# A nanobody against a DUF3892 protein, one side chain at a time

A loop tryptophan marks the binding site on this target, a DUF3892 domain-containing protein from Actinomycetes. Nearby lie a stretch of β-strand and a helix bearing an aspartate. The binder was a nanobody, with three variable loops (CDR1 to CDR3) on a framework. Every structure and binding outcome here was computed by a model, and none was measured.

Target: MAVQITHVRFSGFQKTHEAISTFRWKNDGDGDTGDSSKAEMVDYLDNRGGRAFVSSGANRVEVGTVHPSGGTPYLRTYADKVWTNNLLSLPTF

Starting nanobody: DVQLVESGGGLVQPGGSLRLSCAYSGSTLRLDELDWYRQAPGKERELVAGIIAGESPAADSTNYADSVKGRFTISRDSAKNTVYLQMNSLKPEDTAVYYCNAFFVDIRRLYEYWGQGTQVTVSS

In silico complex, binder last:
Amino acid sequence: MAVQITHVRFSGFQKTHEAISTFRWKNDGDGDTGDSSKAEMVDYLDNRGGRAFVSSGANRVEVGTVHPSGGTPYLRTYADKVWTNNLLSLPTF
Amino acid sequence: DVQLVESGGGLVQPGGSLRLSCAYSGSTLRLDELDWYRQAPGKERELVAGIIAGESPAADSTNYADSVKGRFTISRDSAKNTVYLQMNSLKPEDTAVYYCNAFFVDIRRLYEYWGQGTQVTVSS
Repeated sequence: MAVQITHVRFSGFQKTHEAISTFRWKNDGDGDTGDSSKAEMVDYLDNRGGRAFVSSGANRVEVGTVHPSGGTPYLRTYADKVWTNNLLSLPTF
Repeated sequence: DVQLVESGGGLVQPGGSLRLSCAYSGSTLRLDELDWYRQAPGKERELVAGIIAGESPAADSTNYADSVKGRFTISRDSAKNTVYLQMNSLKPEDTAVYYCNAFFVDIRRLYEYWGQGTQVTVSS
């Protein structure tokens, strides 16, 4: 099962990956949409075999989880060999 | 547990050079990315340079902040588990605490660690 992340909501004033509190997504298979918390998205990716992407033109960039030492896991685009901030560029809601 | 140890900081005159080291240990996971950040008093922490590890050091991808391009060079010695930041033509505005930030990867999960920082002071 794969979702496309289309919008993000920040919990504070700074627009950092750690500050994204909520993700708006679209299911690629059936077109369903929804909103999920950071913790729900981490669980989906880490424990439920889920995959998530951000569209960049005709391409997709995969989203992974980041597990900081002593901090709360969060989402970031995983761009092999490319330094990217695709989640931070999404529209907010 | 993973440890990152920065070294090589110090006091240097303008125009001088320093080489910072970030030595990493304690991980069985592959290094995915290592970045140098700096923070001057009263300023936000800013990204300075980064290296995304390839299959070998020759395949690494590097990026630099505009303020340091042409003066700083990031490199990796995988045999020593160390990433270096060579800083040339240092200016007073380069004065800051420099931190290394590393990501180790297991499948699609990144594990992030920070060092404690090393002070660089550029002053006559």

Numbering is sequential along each chain and follows no antibody scheme. Each step changed the best nanobody so far, called the parent.

## CDR3 along the target's strand

Step 1 was Leu110Ser + Tyr111Ser. Leu110 had formed backbone hydrogen bonds with the target's Thr65 and His67 and packed against its Val66 and Tyr78, while Tyr111 lay on His67. Predicted binding favored the parent by a wide margin. The model could not place the variant reliably. Serine can make the same backbone bonds, so the missing nonpolar bulk was the likelier problem.

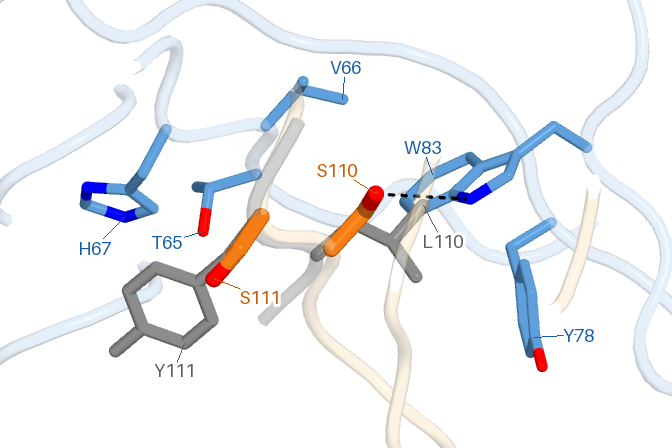
Leu110Ser + Tyr111Ser near the target's Val66, His67 and Tyr78, with old side chains gray, new ones orange and target residues blue. Only one of the repeated predictions is pictured each time, with dashes for its possible hydrogen bonds; the text counts only contacts that most of the models share.

Step 2, Leu110Arg + Glu112Phe, replaced the same leucine and a glutamate that rested on the target's Pro68 and paired its backbone with His67 and Ser69. Affinity was estimated to be far below the parent's. No dependable complex emerged. A charge beside valine may have been costly, though the phenylalanine could share the blame.

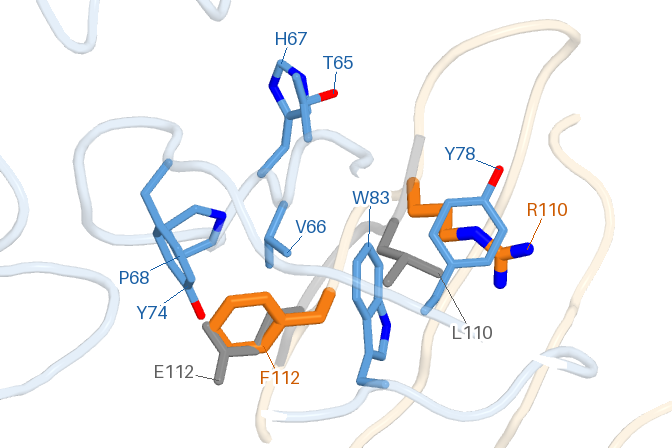
Leu110Arg + Glu112Phe beside the target's Val66, His67 and Pro68.

## CDR1, CDR3 and the target's aromatic residues

Step 3 was Asp32Tyr + Leu34Val. Asp32 had only grazed the target's Tyr78, and Leu34 had no lasting contact. Predicted engagement improved, and the variant became the parent. Tyr32 packed on Tyr78, Val34 stayed out of the interface, and the binder's Glu112 gained contact with Val66. A ring plausibly suited Tyr78 better than a carboxylate, although neither change was tested alone.

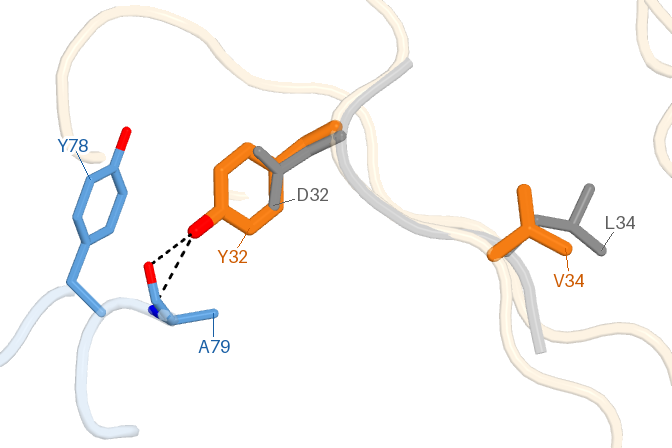
Asp32Tyr + Leu34Val, with the target's Tyr78 and Ala79.

Step 4, Leu110Met, altered only the leucine over the target's Val66. It was predicted to reduce affinity sharply. Methionine kept the backbone bonds and Val66 contact and reached the target's Trp83, but the nanobody shifted. The binder's Tyr32 left Tyr78 for Trp83's backbone, its Leu47 left Trp83, and its Glu33 lost a salt bridge to the target's Arg76. Leucine's branched shape apparently mattered beyond its hydrophobicity.

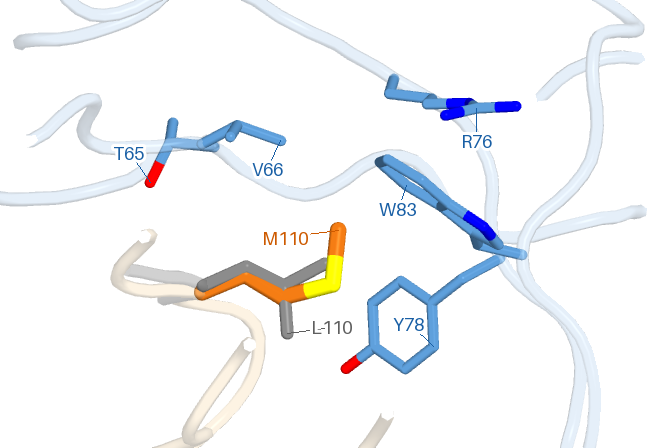
Leu110Met among the target's Val66, Tyr78 and Trp83.

Step 5, Tyr32Gly + Tyr111Ser, replaced the rings resting on the target's Tyr78 and His67. The modeled complex suggested much looser binding. Gly32 made no stable contact, Ser111 scarcely reached His67, and the binder's Arg109 stopped packing on the target's Asp46. Such small residues probably left too much surface uncovered.

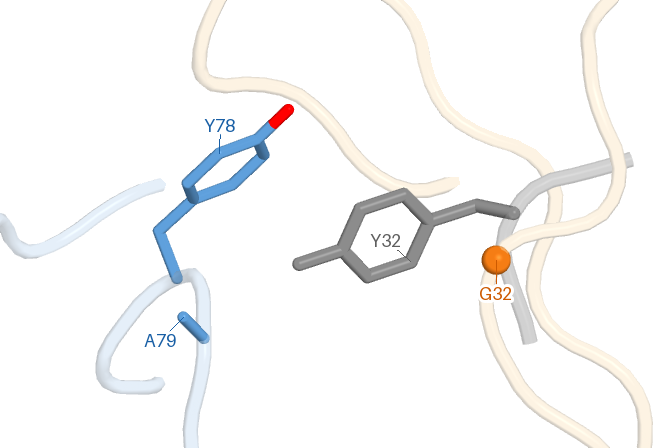
Tyr32Gly next to the target's Tyr78 and Ala79.

## The arginines and their neighbors

Step 6 was Arg108Thr. The arginine had a salt bridge with the target's Glu62 and a backbone bond with Thr65, but also pressed against the positive Arg51. The variant's predicted interaction roughly matched the parent's, and the parent was retained. Thr108 kept only a hydrogen bond from its backbone to Tyr78. Losing an attraction and a repulsion together may have evened out.

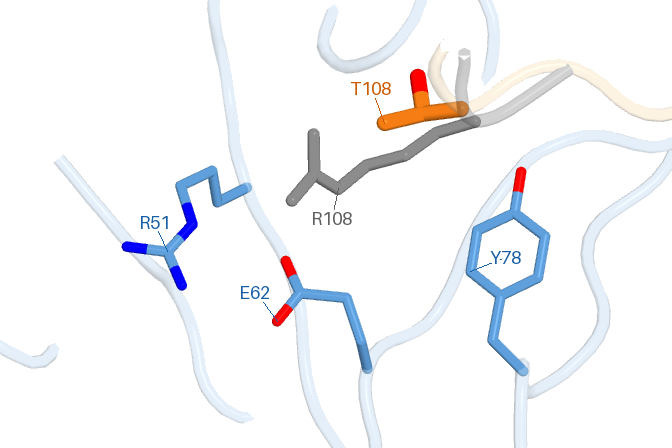
Arg108Thr near the target's Arg51, Glu62 and Tyr78.

Step 7 was Phe103Gly + Arg109Lys. Phe103 had packed on the target's Val66, while Arg109 held Asp46 through packing, a salt bridge and a hydrogen bond to its backbone. The predicted advantage went heavily to the parent. Gly103 lost contact, and Lys109 merely leaned on Asp46. The nanobody moved, breaking the Glu33 salt bridge and putting Tyr32 and Leu110 on Trp83 in place of framework residues Leu47 and Asn63. Either the missing ring or lysine's more limited hydrogen bonding could have been responsible.

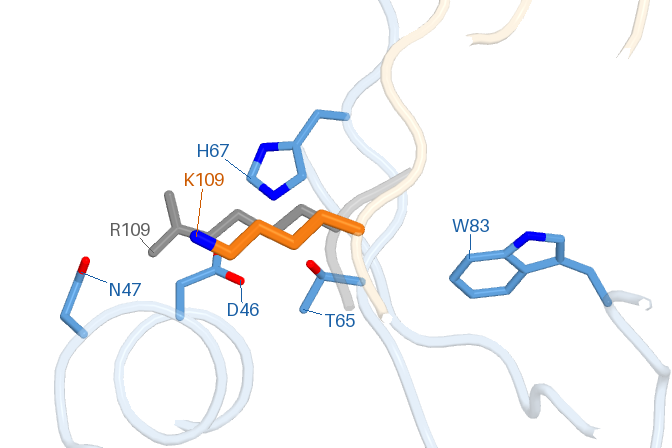
Arg109Lys with the target's Asp46, Asn47 and His67.

Step 8, Phe103Thr + Leu110Lys, changed two residues that packed on the target's Val66. Estimated affinity fell far below the parent's. The model found no trustworthy arrangement, perhaps because a small polar residue and a charged one made poor cover for valine.

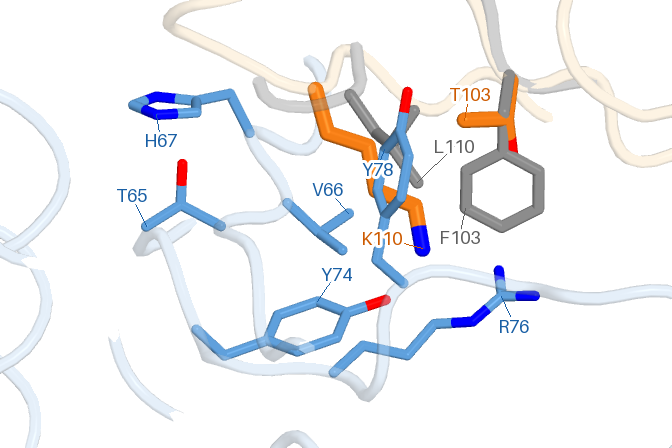
Phe103Thr + Leu110Lys laid onto the parent's pose, near the target's Val66 and Tyr78.

Step 9 was Gly50Pro + Ile107Leu. The binder's Gly50 had brushed the target's Trp83, and Ile107's backbone had hydrogen-bonded to Tyr78. Modeled engagement was reduced. Pro50 made no steady contact and Leu107 hardly met Tyr78. In a shifted pose, Tyr32 moved to the target's Val82 and Trp83, while the Glu33 salt bridge and Leu47 packing disappeared. Proline may have strained the nanobody's backbone.

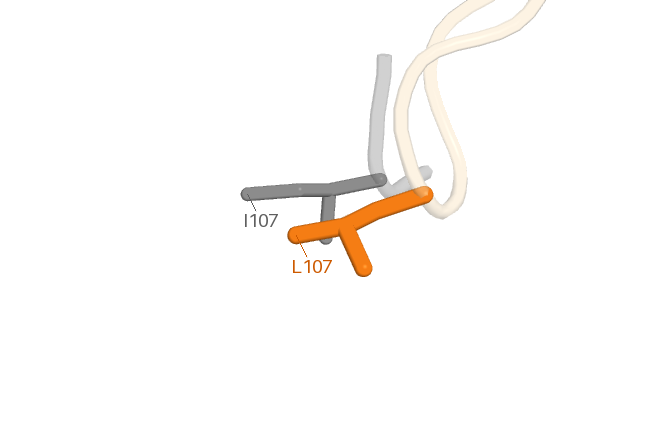
Ile107Leu, with no target residue close enough to draw.

Step 10, Pro57Thr + Ile107Gly, replaced a proline outside the interface and the same isoleucine. It was predicted to enhance affinity, and both changes were carried forward. Neither new residue held the target. The backbone bond to Tyr78 now came from Arg108, and Tyr32 hydrogen-bonded to Tyr78's backbone without packing on it. These contacts did not readily explain the gain, though freer loops might have settled better.

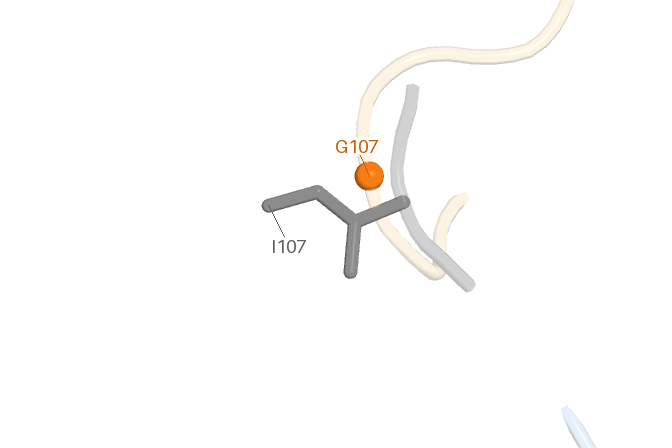
Ile107Gly, with no target residue within drawing range.

## Around the edges of the site

Step 11, Tyr113Arg, replaced a ring lying on the target's Ser69. The model suggested looser binding. Arginine still packed there, but Tyr32 lost its bond to Tyr78, and the binder's Glu44 lost one to the target's Gln14. These distant losses hinted that the tyrosine helped seat the nanobody.

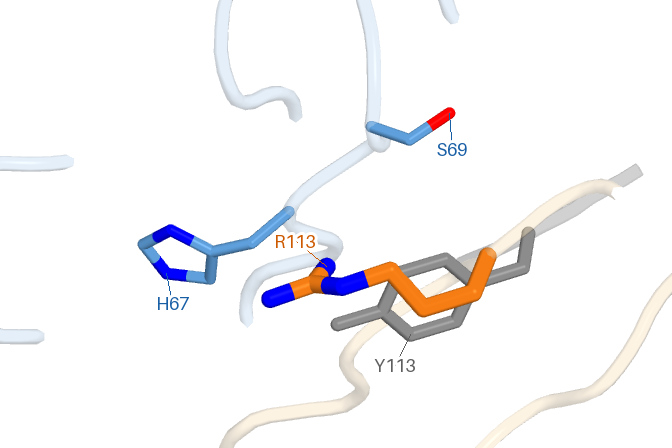
Tyr113Arg beside the target's His67 and Ser69.

Step 12 was Glu33Lys + Tyr111Glu, changing the partners of the target's Arg76 and His67, respectively. The predicted interaction was far weaker than the parent's. The variant's position was left uncertain. Lysine would have brought a positive charge toward Arg76, and glutamate offered His67 no ring, so both changes were suspect.

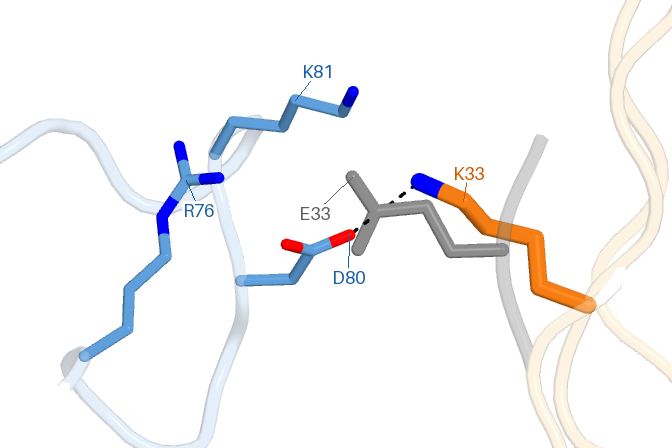
Glu33Lys near the target's Arg76, Asp80 and Lys81.

Step 13, Val105Met, changed a CDR3 residue with no persistent target contact. The predicted advantage went to the variant, which became the parent. Met105 packed on the target's Tyr78, probably because the longer, flexible chain could reach a ring that valine could not. The gain came despite the loss of Glu44's bond to Gln14 and Arg108's salt bridge to Glu62.

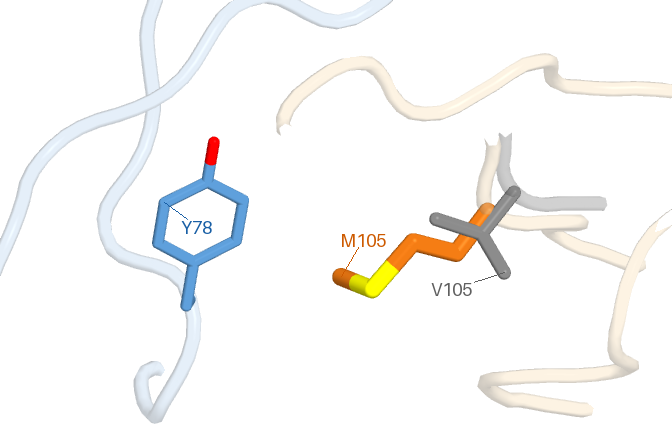
Val105Met alongside the target's Tyr78.

## The helix side and the tryptophan loop

Step 14 was Gly50Arg + Arg108Asn. The binder's Gly50 had skimmed Trp83. Arg108, still near the target's Arg51, had hydrogen-bonded to the backbone of the target's Leu45 and Gly50, and through its own backbone to Tyr78. Affinity was estimated to be much lower than the parent's. Arg50 found no partner, while Asn108 paired with Thr65's backbone and packed on Tyr78. The nanobody shifted, bringing Tyr32 onto Trp83 and Glu55 onto the target's Lys81, but losing the Glu33 salt bridge and framework packing on Trp83. A bulky charge at position 50 may have crowded that patch.

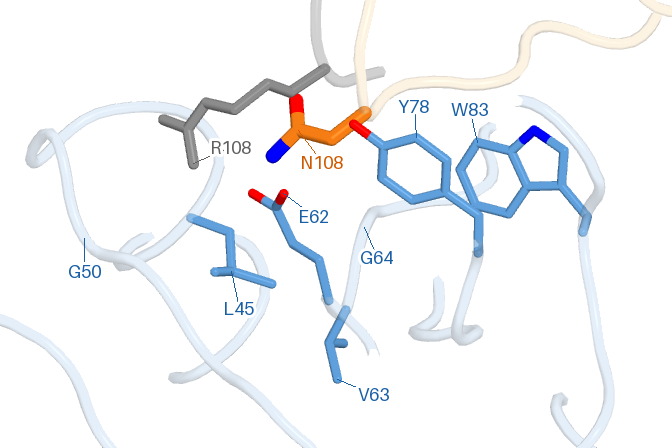
Arg108Asn with the target's Leu45, Gly50, Glu62 and Tyr78.

Step 15, Arg108Lys + Arg109Leu, replaced the arginines bonded to the target's Leu45, Gly50 and Asp46. Predicted engagement declined. Lys108 formed a salt bridge with Glu62, Leu109 packed on Asp46 and His67, and Phe103 reached Arg76. These additions seemingly could not replace the arginines' bonds to the target backbone and the Asp46 salt bridge.

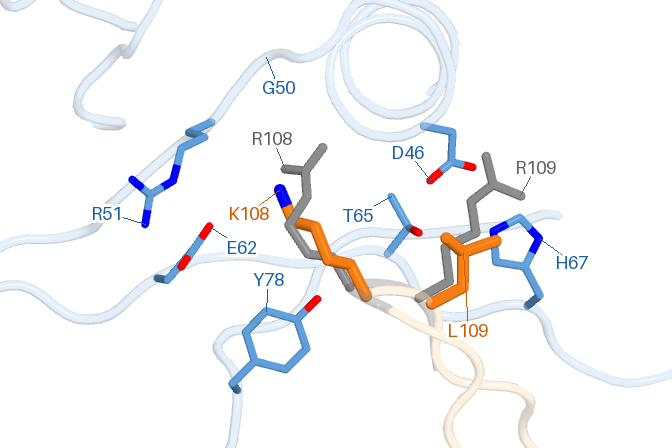
Arg108Lys + Arg109Leu among the target's Asp46, Arg51, Glu62 and His67.

Step 16, Glu33Pro + Arg109Pro, changed the residues forming salt bridges with the target's Arg76 and Asp46. It was predicted to reduce affinity greatly. No convincing pose was found. Proline lacks charge and constrains the backbone, so lost pairing and distorted loops were both plausible causes.

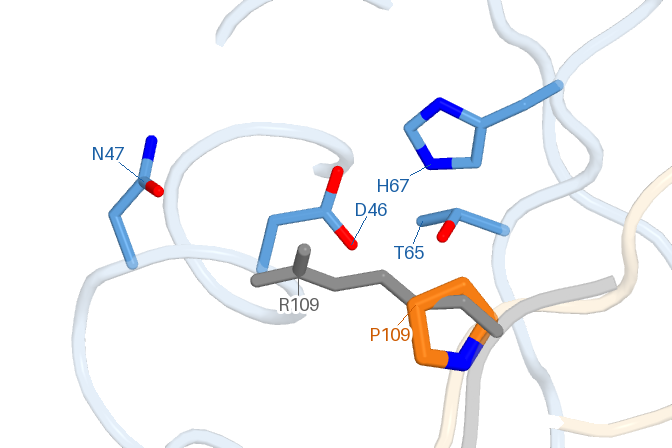
Arg109Pro near the target's Asp46, Asn47 and Thr65.

Step 17 was Ile52Tyr + Arg108Tyr. Ile52 had packed on the target's Lys81, and Arg108 had reached the backbone of Leu45 and Gly50. The modeled complex suggested far looser binding. Tyr52 kept the packing and hydrogen-bonded to Arg76, and the binder's Asn63 bonded to Lys81's backbone. Tyr108 made only backbone bonds, to Thr65 and Tyr78. The contacts did not account well for so large a drop.

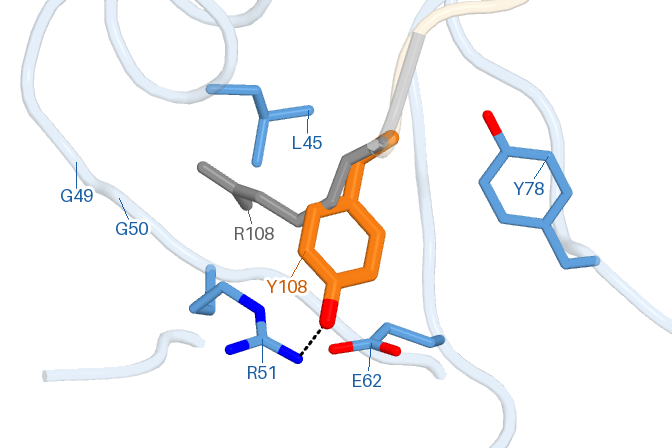
Arg108Tyr beside the target's Leu45, Gly50, Arg51 and Tyr78.

Step 18, Gly50Val + Tyr111Phe, changed the glycine at the edge of the target's Trp83 and the ring on His67. The predicted interaction about equaled the parent's, and neither change was kept. Val50 and the binder's Ala65 packed on Trp83, and Phe111 stayed on His67, while Arg109 lost its bond to Asp46's backbone. The ring at 111 appeared to matter more than its hydroxyl.

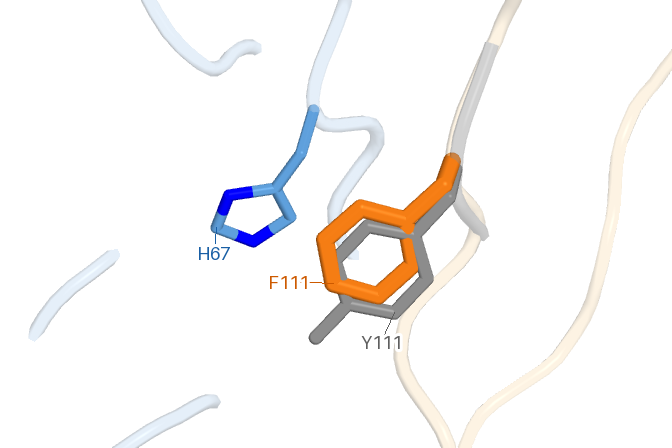
Tyr111Phe against the target's His67.

Step 19 was Tyr32Phe + Arg108Ile. Both old residues had hydrogen-bonded to the target's backbone, Tyr32 at Tyr78 and Arg108 at Leu45 and Gly50. Predicted binding favored the parent. Phe32 packed on Tyr78, and Ile108 packed on Leu45 while keeping its backbone bond to Tyr78. Nonpolar contact apparently did not repay the lost side-chain hydrogen bonds.

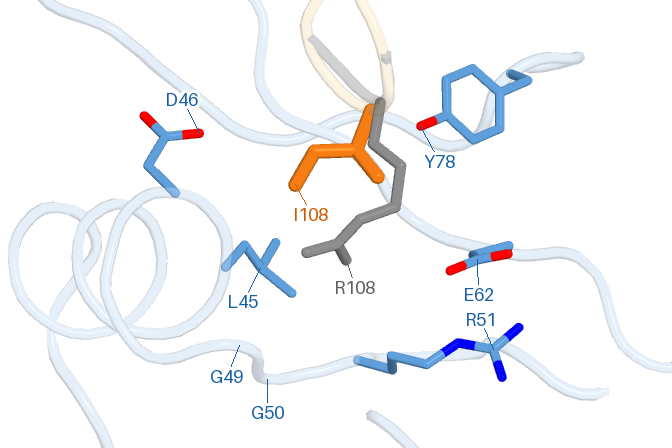
Arg108Ile near the target's Leu45, Gly50 and Tyr78.

## The whole interface

The best design came from step 13 and carried Asp32Tyr + Leu34Val + Pro57Thr + Val105Met + Ile107Gly. It was predicted to bind far better than the starting nanobody, with a confidently modeled interface.

Final nanobody: DVQLVESGGGLVQPGGSLRLSCAYSGSTLRLYEVDWYRQAPGKERELVAGIIAGESTAADSTNYADSVKGRFTISRDSAKNTVYLQMNSLKPEDTAVYYCNAFFMDGRRLYEYWGQGTQVTVSS

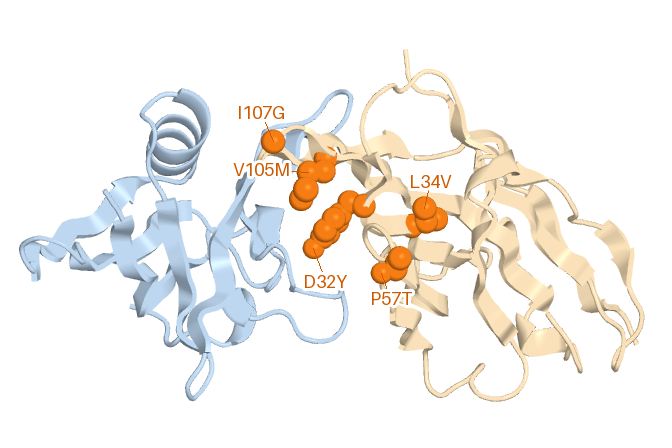
The final complex, with the target pale blue, the binder pale orange and side chains that differ from the start as orange spheres.

The predictions favored a CDR3 whose backbone paired with the target's Thr65, His67 and Ser69 through binder positions 110 and 112. Around that pairing, they favored Leu110 and Phe103 over Val66, an aromatic ring at 111 on His67, and Tyr113 on Ser69. The target's Tyr78 was best served by methionine at 105 and tyrosine at 32, and its Trp83 by the framework's Leu47 and Asn63.

The preferred designs also kept Glu33 opposite the target's Arg76 and Arg109 opposite Asp46. Position 108 was less settled: threonine tied in an earlier parent, and later replacements lost only in combination with other changes.

The predictions argued against replacing Leu110, even with methionine, and against combinations that shrank the contacting rings, removed those salt bridges, or put proline or arginine at binder position 50. New contacts did not compensate when the nanobody shifted away from Arg76 and Leu47 lost its hold on Trp83.